The surface this nanobody covers lies on a small helix-turn-helix protein from Bacillota, and is formed by short stretches of helix and the loops beside them. It is chemically mixed, with acidic and polar side chains next to a patch of leucine, valine, cysteine and tyrosine.

Target sequence: MYCYPRLRDLREDQDMTQAEVGCLLGTTQQQYYKYEKGIQEIPAHHLIVLADYYHVTVDYLLGRDTKNL

Starting nanobody: QVQLVESGGGVVQTGDSLMLSCTVSGHTSSIKASGWFRQTPRKQREFVAAILYWNDGAIYGNSVKGRFTVSRDNAKNMVYLRMNSLKPEDTAVYFCAVILGPGFYLKPAESYDYWGQGTQVTVSS

In silico complex, binder last:
Amino acid sequence: MYCYPRLRDLREDQDMTQAEVGCLLGTTQQQYYKYEKGIQEIPAHHLIVLADYYHVTVDYLLGRDTKNL
Amino acid sequence: QVQLVESGGGVVQTGDSLMLSCTVSGHTSSIKASGWFRQTPRKQREFVAAILYWNDGAIYGNSVKGRFTVSRDNAKNMVYLRMNSLKPEDTAVYFCAVILGPGFYLKPAESYDYWGQGTQVTVSS
Repeated sequence: MYCYPRLRDLREDQDMTQAEVGCLLGTTQQQYYKYEKGIQEIPAHHLIVLADYYHVTVDYLLGRDTKNL
Repeated sequence: QVQLVESGGGVVQTGDSLMLSCTVSGHTSSIKASGWFRQTPRKQREFVAAILYWNDGAIYGNSVKGRFTVSRDNAKNMVYLRMNSLKPEDTAVYFCAVILGPGFYLKPAESYDYWGQGTQVTVSS
């Protein structure tokens, strides 16, 4: 199981449904749900879209070193 | 440095369809998303729809989901709002707007950098 701790918080902070974030990525609500829950690994090109949308680094999305934010 | 002009507003009957157009001119290459908002007297602007320029994905406000469709024609620098099954509560001034980025959120009106003047849509019973 993967761990993406920022995904839910960022989505809820923006008042977005899982379906709406799926739309940002060009995928389904069910596919985004699997990323958010860590059931499936999120691919790099989707991480890039979310980082650009939320104006954060990919490292932040992955819960890695946040010293640079 | 971006100008937007809405057109296509008017008076229609309940159940009718209407298509709004937004002509986008100026420095359009930096646009990341376009949105439609609407406003009635005594209310803040309500998010209606947005379209993302990187994948043409669309996001809709709850009150219009399933009835409205946002689209765009990149070659013509046009953004459209197709409004089906119109109701009296859809009566409002409709605005198009654009986000140039970076770092943007689609639903808050404050995220949008340039706005059109608005076009009136009136739906009679």

Residues are numbered sequentially along each chain, without an antibody numbering scheme. Every structure and binding outcome here is a computer prediction, not a measurement. Each candidate is built on the current lead and compared with it, and all mutations are in the binder. The first lead is the starting nanobody, which the model cannot place on the target with confidence.

Following G103L, in CDR3, the complex with the target is predicted to be less stable. Leucine adds bulk and restricts the backbone where glycine leaves it free. Neither version docks convincingly, however, so contacts cannot explain the loss.

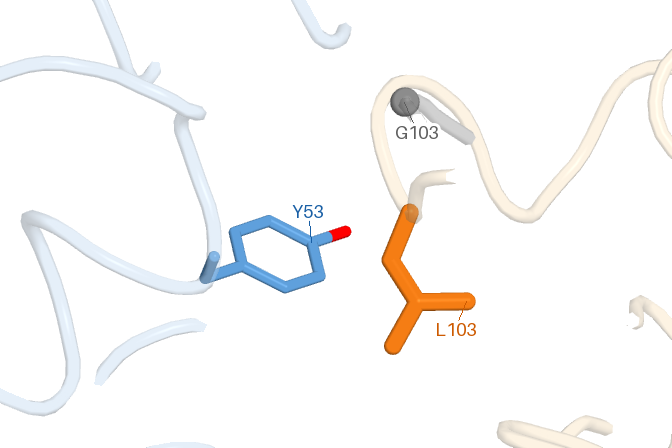
G103L near target Tyr53, with the old binder laid onto the new pose, the old side chain in gray, the new one in orange and target residues in blue. Dashes in these pictures mark polar contacts in a single prediction; a bond that most other predictions lack is treated as absent in the text.

Introducing G103L together with F104W lowers the binder's predicted affinity. These mutations enlarge neighboring CDR3 residues, but the extra hydrophobic surface brings no dependable binding mode, and the effect of the tryptophan itself is unknown.

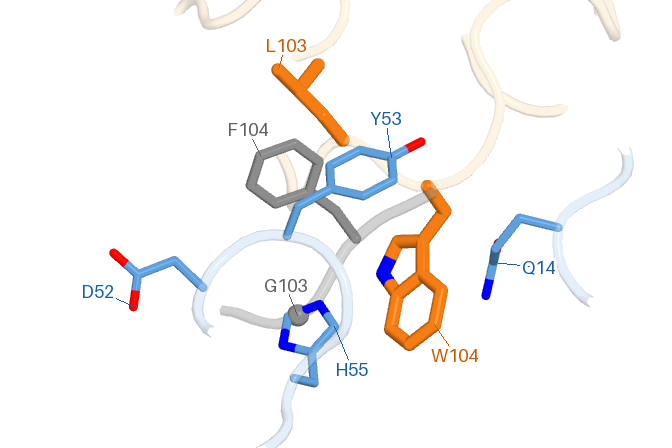
G103L and F104W with target Gln14, Asp52, Tyr53 and His55.

The L106Y variant is set against the current lead, and its modelled binding is inferior. A branched aliphatic side chain in CDR3 becomes an aromatic ring with a hydroxyl. The placement stays uncertain, so we cannot say what that ring meets.

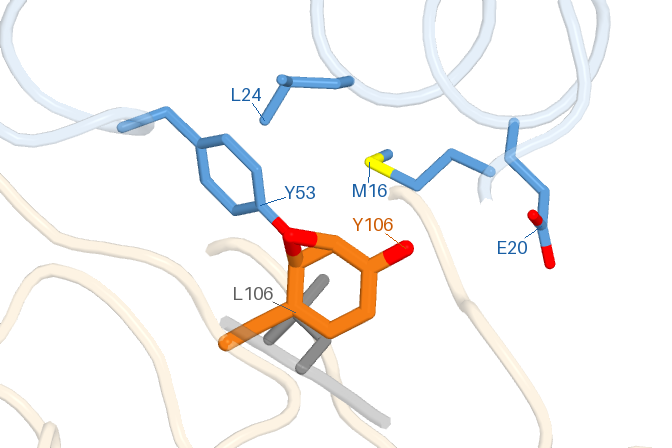
L106Y with target Met16, Glu20, Leu24 and Tyr53.

Next comes G57E, in CDR2, and the result is expected to be a looser binder than the current lead. Glutamate adds negative charge and removes glycine's flexibility. Either could matter, but there is no trustworthy interface in which to check.

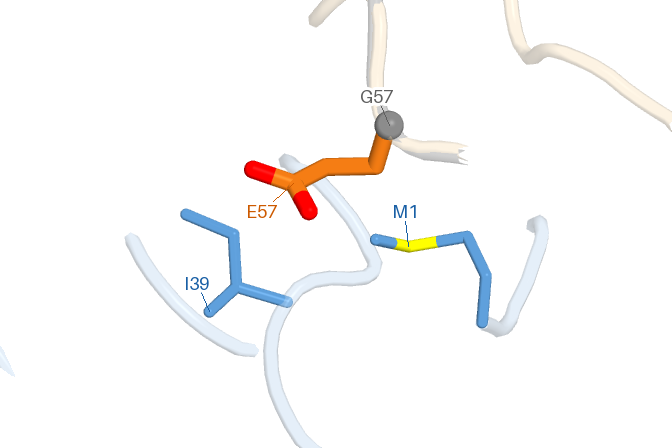
G57E near target Met1 and Ile39, with the old binder laid onto the new pose.

Against the current lead, I59V likely loses on predicted binding. Valine keeps the branched, hydrophobic character of this CDR2 residue and is one carbon shorter. With both complexes poorly defined, the cause remains open.

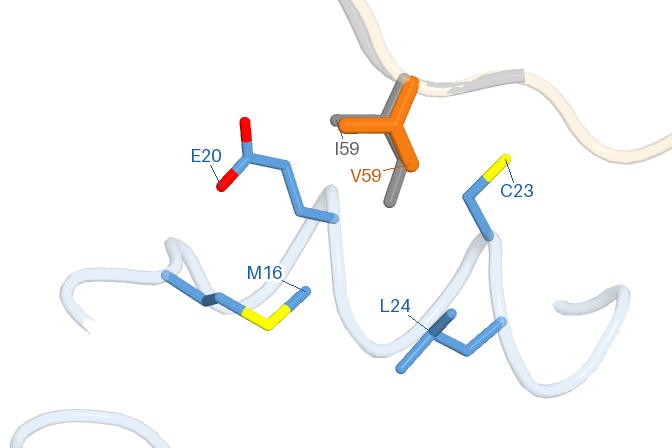
I59V with target Met16, Glu20, Cys23 and Leu24.

Following W54L and A58I, both in CDR2, the modelled complex is less stable. One mutation removes a large ring and its hydrogen-bond donor, while the other adds hydrophobic bulk. The binder still finds no clear seat, and the two effects cannot be separated.

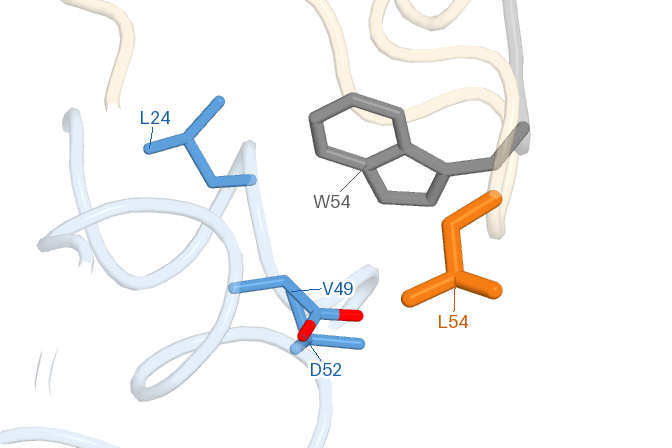
W54L with target Leu24, Val49 and Asp52.

Introducing W54F in CDR2 and Y105F in CDR3 lowers the computed affinity. Both positions stay aromatic but lose a polar group, the indole NH and the hydroxyl respectively. No reliable structure shows whether either group is missed.

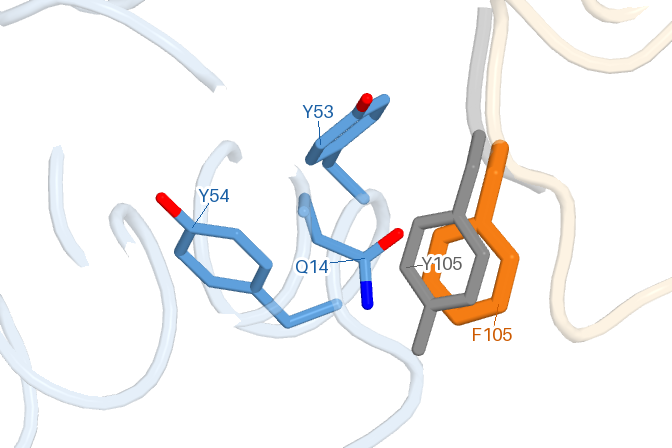
Y105F with target Gln14, Tyr53 and Tyr54.

The variant carrying I59Y and Y105H is set against the current lead, and its predicted binding is inferior. It has a larger residue in CDR2 and a smaller, more polar ring in CDR3. Its position on the target is again unresolved, so the starting nanobody remains the lead.

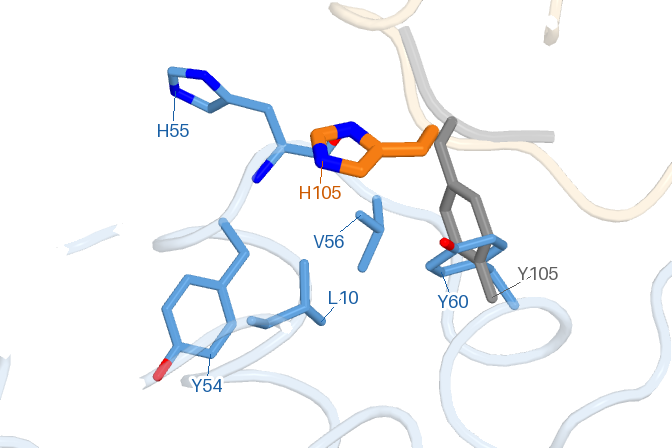
Y105H near target Leu10, Tyr54, His55, Val56 and Tyr60, with the old binder laid onto the new pose.

The next candidate is Y105R, and it is predicted to be a far tighter binder than the current lead. The nanobody now settles into a well-defined position, where its Arg105 donates a hydrogen bond to the backbone of target Asp13 and lies against target Gln14. Arginine is long, flexible and positively charged, which plausibly suits this acidic helix end better than the rings of tyrosine, phenylalanine or histidine, although the last two appear only alongside other mutations. Y105R is carried forward, and we now have contacts to reason from.

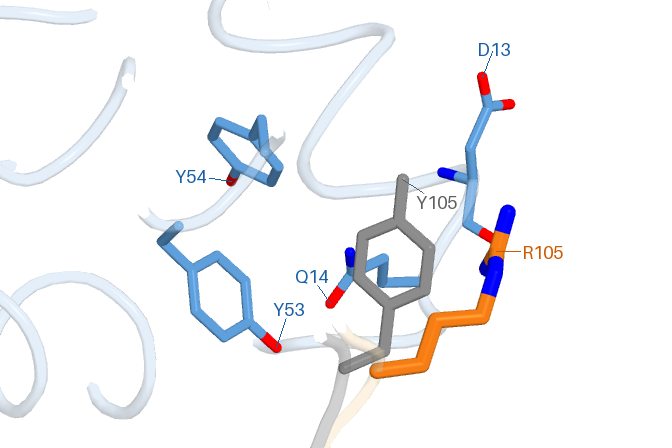
Y105R with target Asp13, Gln14, Tyr53 and Tyr54.

Against the current lead, the CDR3 pair F104M and P108G likely wins on modelled binding. Like the phenylalanine before it, binder Met104 rests on target Tyr53, and its backbone hydrogen-bonds to target Gln14 and to the Tyr53 backbone. Position 108 makes no lasting contact as either proline or glycine, so these contacts do not account for the gain. A more pliable side chain or a freer loop might improve the fit, but neither mutation is tested alone. Both join the lead.

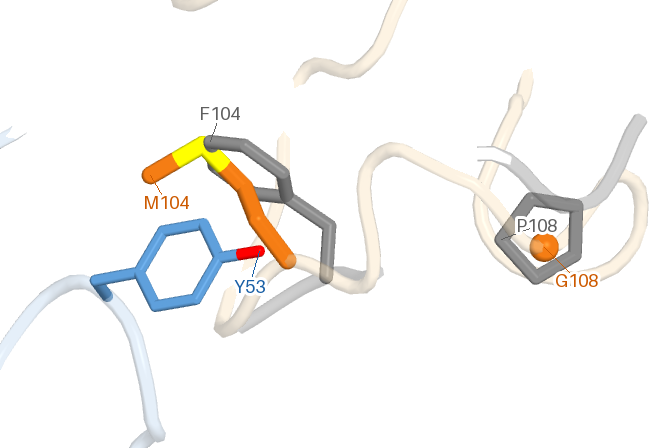
F104M and P108G with target Tyr53.

Following S34A, in CDR1, the complex is predicted to be about equally stable. Neither serine nor alanine engages the target steadily here, which is consistent with the hydroxyl making little difference. The lead keeps its serine.

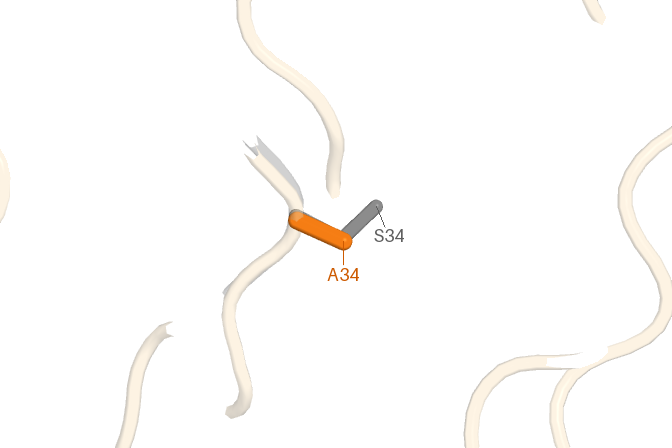
S34A, with no target residue close enough to be drawn.

Introducing G103P sharply lowers the predicted affinity. Binder Gly103 only grazes target Asp52, Tyr53 and His55, and proline loses even that. The neighbors suffer too: binder Met104 trades its backbone-to-backbone hydrogen bond with target Tyr53 for a different bond to that residue, and binder Leu106 loses its backbone hydrogen bond to Tyr53. Glycine probably allows a close approach or a loop shape that a larger, stiffer residue cannot, which would also fit the earlier result with leucine. A residue can matter while making almost no contact itself.

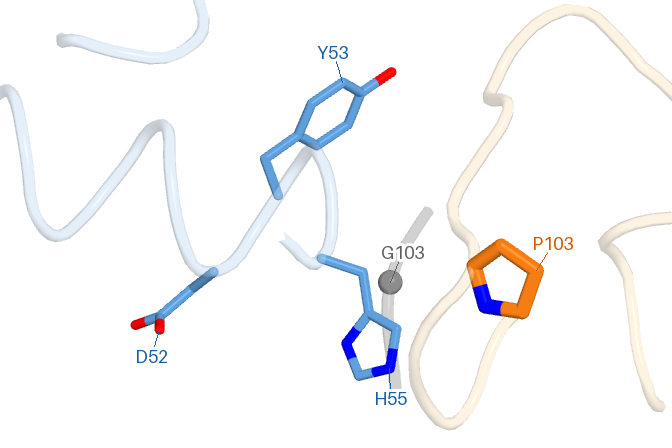
G103P with target Asp52, Tyr53 and His55.

The variant with I59H and K107M is set against the current lead, and its computed binding is far inferior. In the lead, binder Ile59 sits against target Glu20 and Cys23, while binder Lys107 forms a salt bridge with Glu20 and a hydrogen bond to the backbone of target Asp15. The variant no longer has a credible placement. Methionine can make neither of lysine's polar interactions, and histidine is flatter and more polar than isoleucine, so either mutation could be responsible.

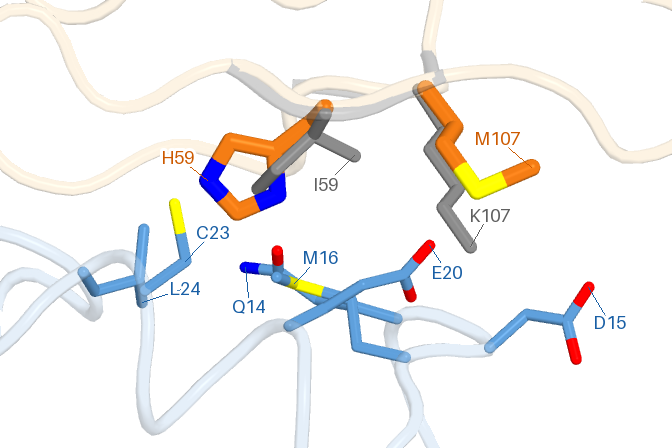
I59H and K107M with target Gln14, Asp15, Met16, Glu20, Cys23 and Leu24, with the variant laid onto the earlier design's pose.

Now I59V is evaluated again, this time on a lead with a defined interface, and it is predicted to give a much looser binder. Val59 still touches target Glu20 but no longer reaches Cys23, and a new contact between binder Trp54 and target Val49 does not compensate. Isoleucine's extra carbon seems to help fill the space against this helix. Valine is disfavored in both backgrounds, so even a conservative mutation deserves caution.

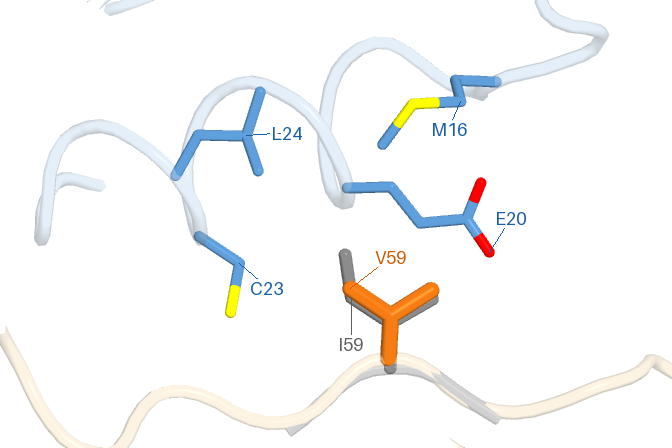
I59V with target Met16, Glu20, Cys23 and Leu24.

Against the current lead, M104F with K107R likely loses by a wide margin on predicted binding. Binder Arg107 keeps the salt bridge to target Glu20 but drops lysine's hydrogen bond to the Asp15 backbone. Phe104 still leans on target Tyr53 and bonds to Gln14, but lacks the backbone-to-backbone bond with Tyr53. Binder Leu106 also loses its bond to Tyr53, and binder Arg105 loses a salt bridge that it makes with target Asp13 in the lead.

Phenylalanine supported the backbone pairing in an earlier lead, so its ring alone is an incomplete explanation. The broader head of arginine may shift the loop, though this pair cannot establish that. Keeping the charge does not guarantee keeping the geometry.

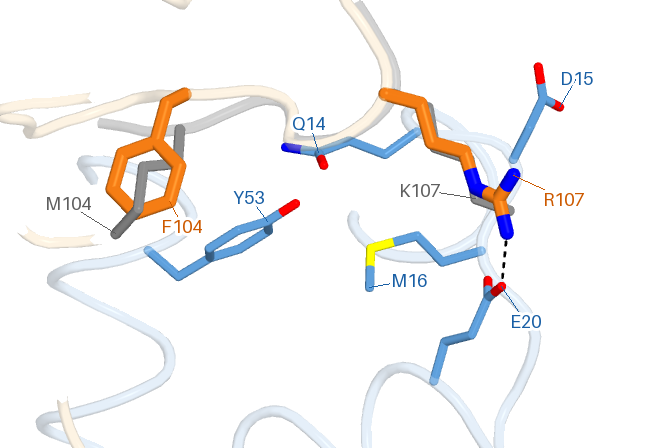
M104F and K107R with target Gln14, Asp15, Met16, Glu20 and Tyr53.

Following G57N, the modelled complex is much less stable. Binder Gly57 just brushes target Cys23, whereas asparagine makes no sustained contact and the nanobody docks differently. Since glutamate is also disfavored here, CDR2 may need glycine's small size or backbone freedom to sit against the target.

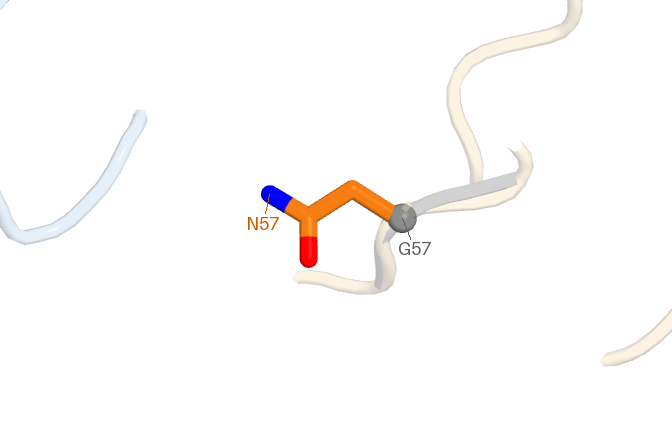
G57N, with the old binder laid onto the new pose and no target residue close enough to be drawn.

Introducing G103N and L106F greatly lowers the expected affinity. In the lead, binder Gly103 skims target Asp52, Tyr53 and His55, and binder Leu106 both nestles against Tyr53 and hydrogen-bonds to it through its backbone. With the two mutations, the model loses confidence in where the binder sits. Crowding around Tyr53 would fit the earlier losses with larger residues at both positions, but the blame cannot be divided.

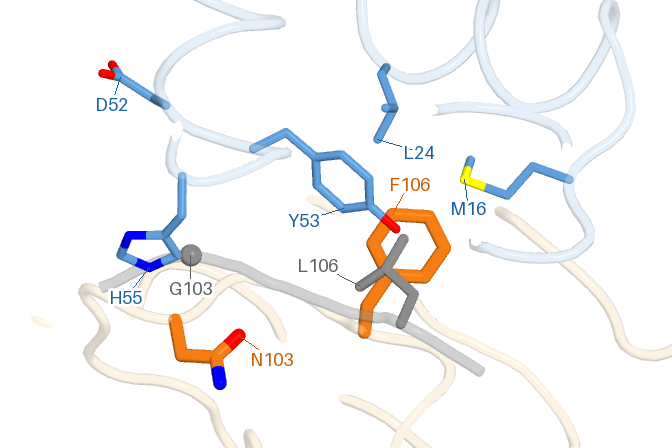
G103N and L106F with target Met16, Leu24, Asp52, Tyr53 and His55.

The S111G variant is set against the current lead, and its predicted binding is superior. This CDR3 position has no persistent contact with the target before or after, but binder Lys107 now also packs against target Met16. The benefit therefore looks indirect, perhaps because glycine lets the loop relax toward the surface. S111G is kept.

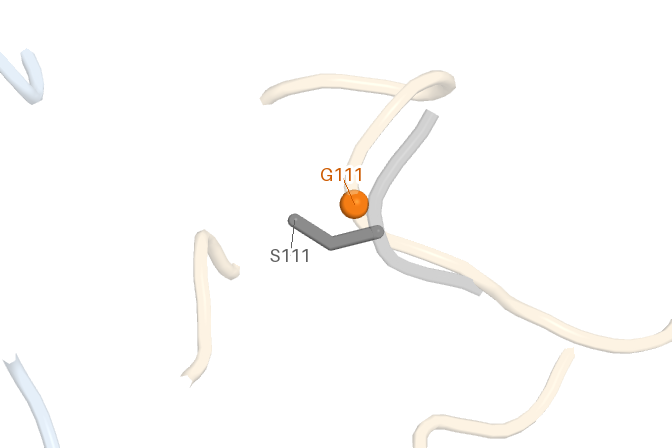
S111G, with no target residue close enough to be drawn.

That candidate is the best design overall. It carries F104M, Y105R, P108G and S111G, all in CDR3, and is predicted to bind far better than the starting nanobody, with a confidently modelled interface.

Final sequence: QVQLVESGGGVVQTGDSLMLSCTVSGHTSSIKASGWFRQTPRKQREFVAAILYWNDGAIYGNSVKGRFTVSRDNAKNMVYLRMNSLKPEDTAVYFCAVILGPGMRLKGAEGYDYWGQGTQVTVSS

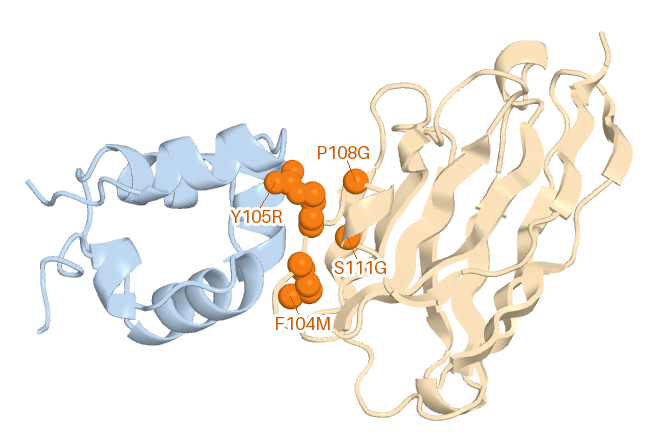
The whole final complex, with the target in pale blue, the binder in pale orange and the side chains that differ from the start as orange spheres.

For this target, the predictions favor a CDR3 that brings positive charge to the acidic stretch. Arginine at binder position 105 is the clearest preference, pairing with the side chain and backbone of target Asp13 and lying on Gln14. Lysine at 107 links target Glu20, the Asp15 backbone and Met16. Alongside these, methionine at 104 and leucine at 106 pack on target Tyr53 and hydrogen-bond to it through their backbones, while binder Pro102 rests on target His55.

In CDR2, the predictions favor hydrophobic cover for the neighboring patch, with isoleucine at 59 against target Glu20 and Cys23. Binder Leu52 covers target Cys23 and Leu24, and binder Trp54 covers Leu24 and Val49. Trp54 also hydrogen-bonds to the target backbone at Leu24, as binder Asn55 does at Cys23 and Leu24. The case for positions 52, 54, 55 and 102 rests mainly on the modelled structure, since none is mutated alone.

The predictions also favor keeping glycine at binder positions 57 and 103, and placing it at 111 and, together with Met104, at 108. They argue against adding side chains at 57 or 103, shortening Ile59 or putting an aromatic ring at 105 or 106. Replacing Lys107, even with arginine, looks risky too, though that evidence comes only from paired mutations.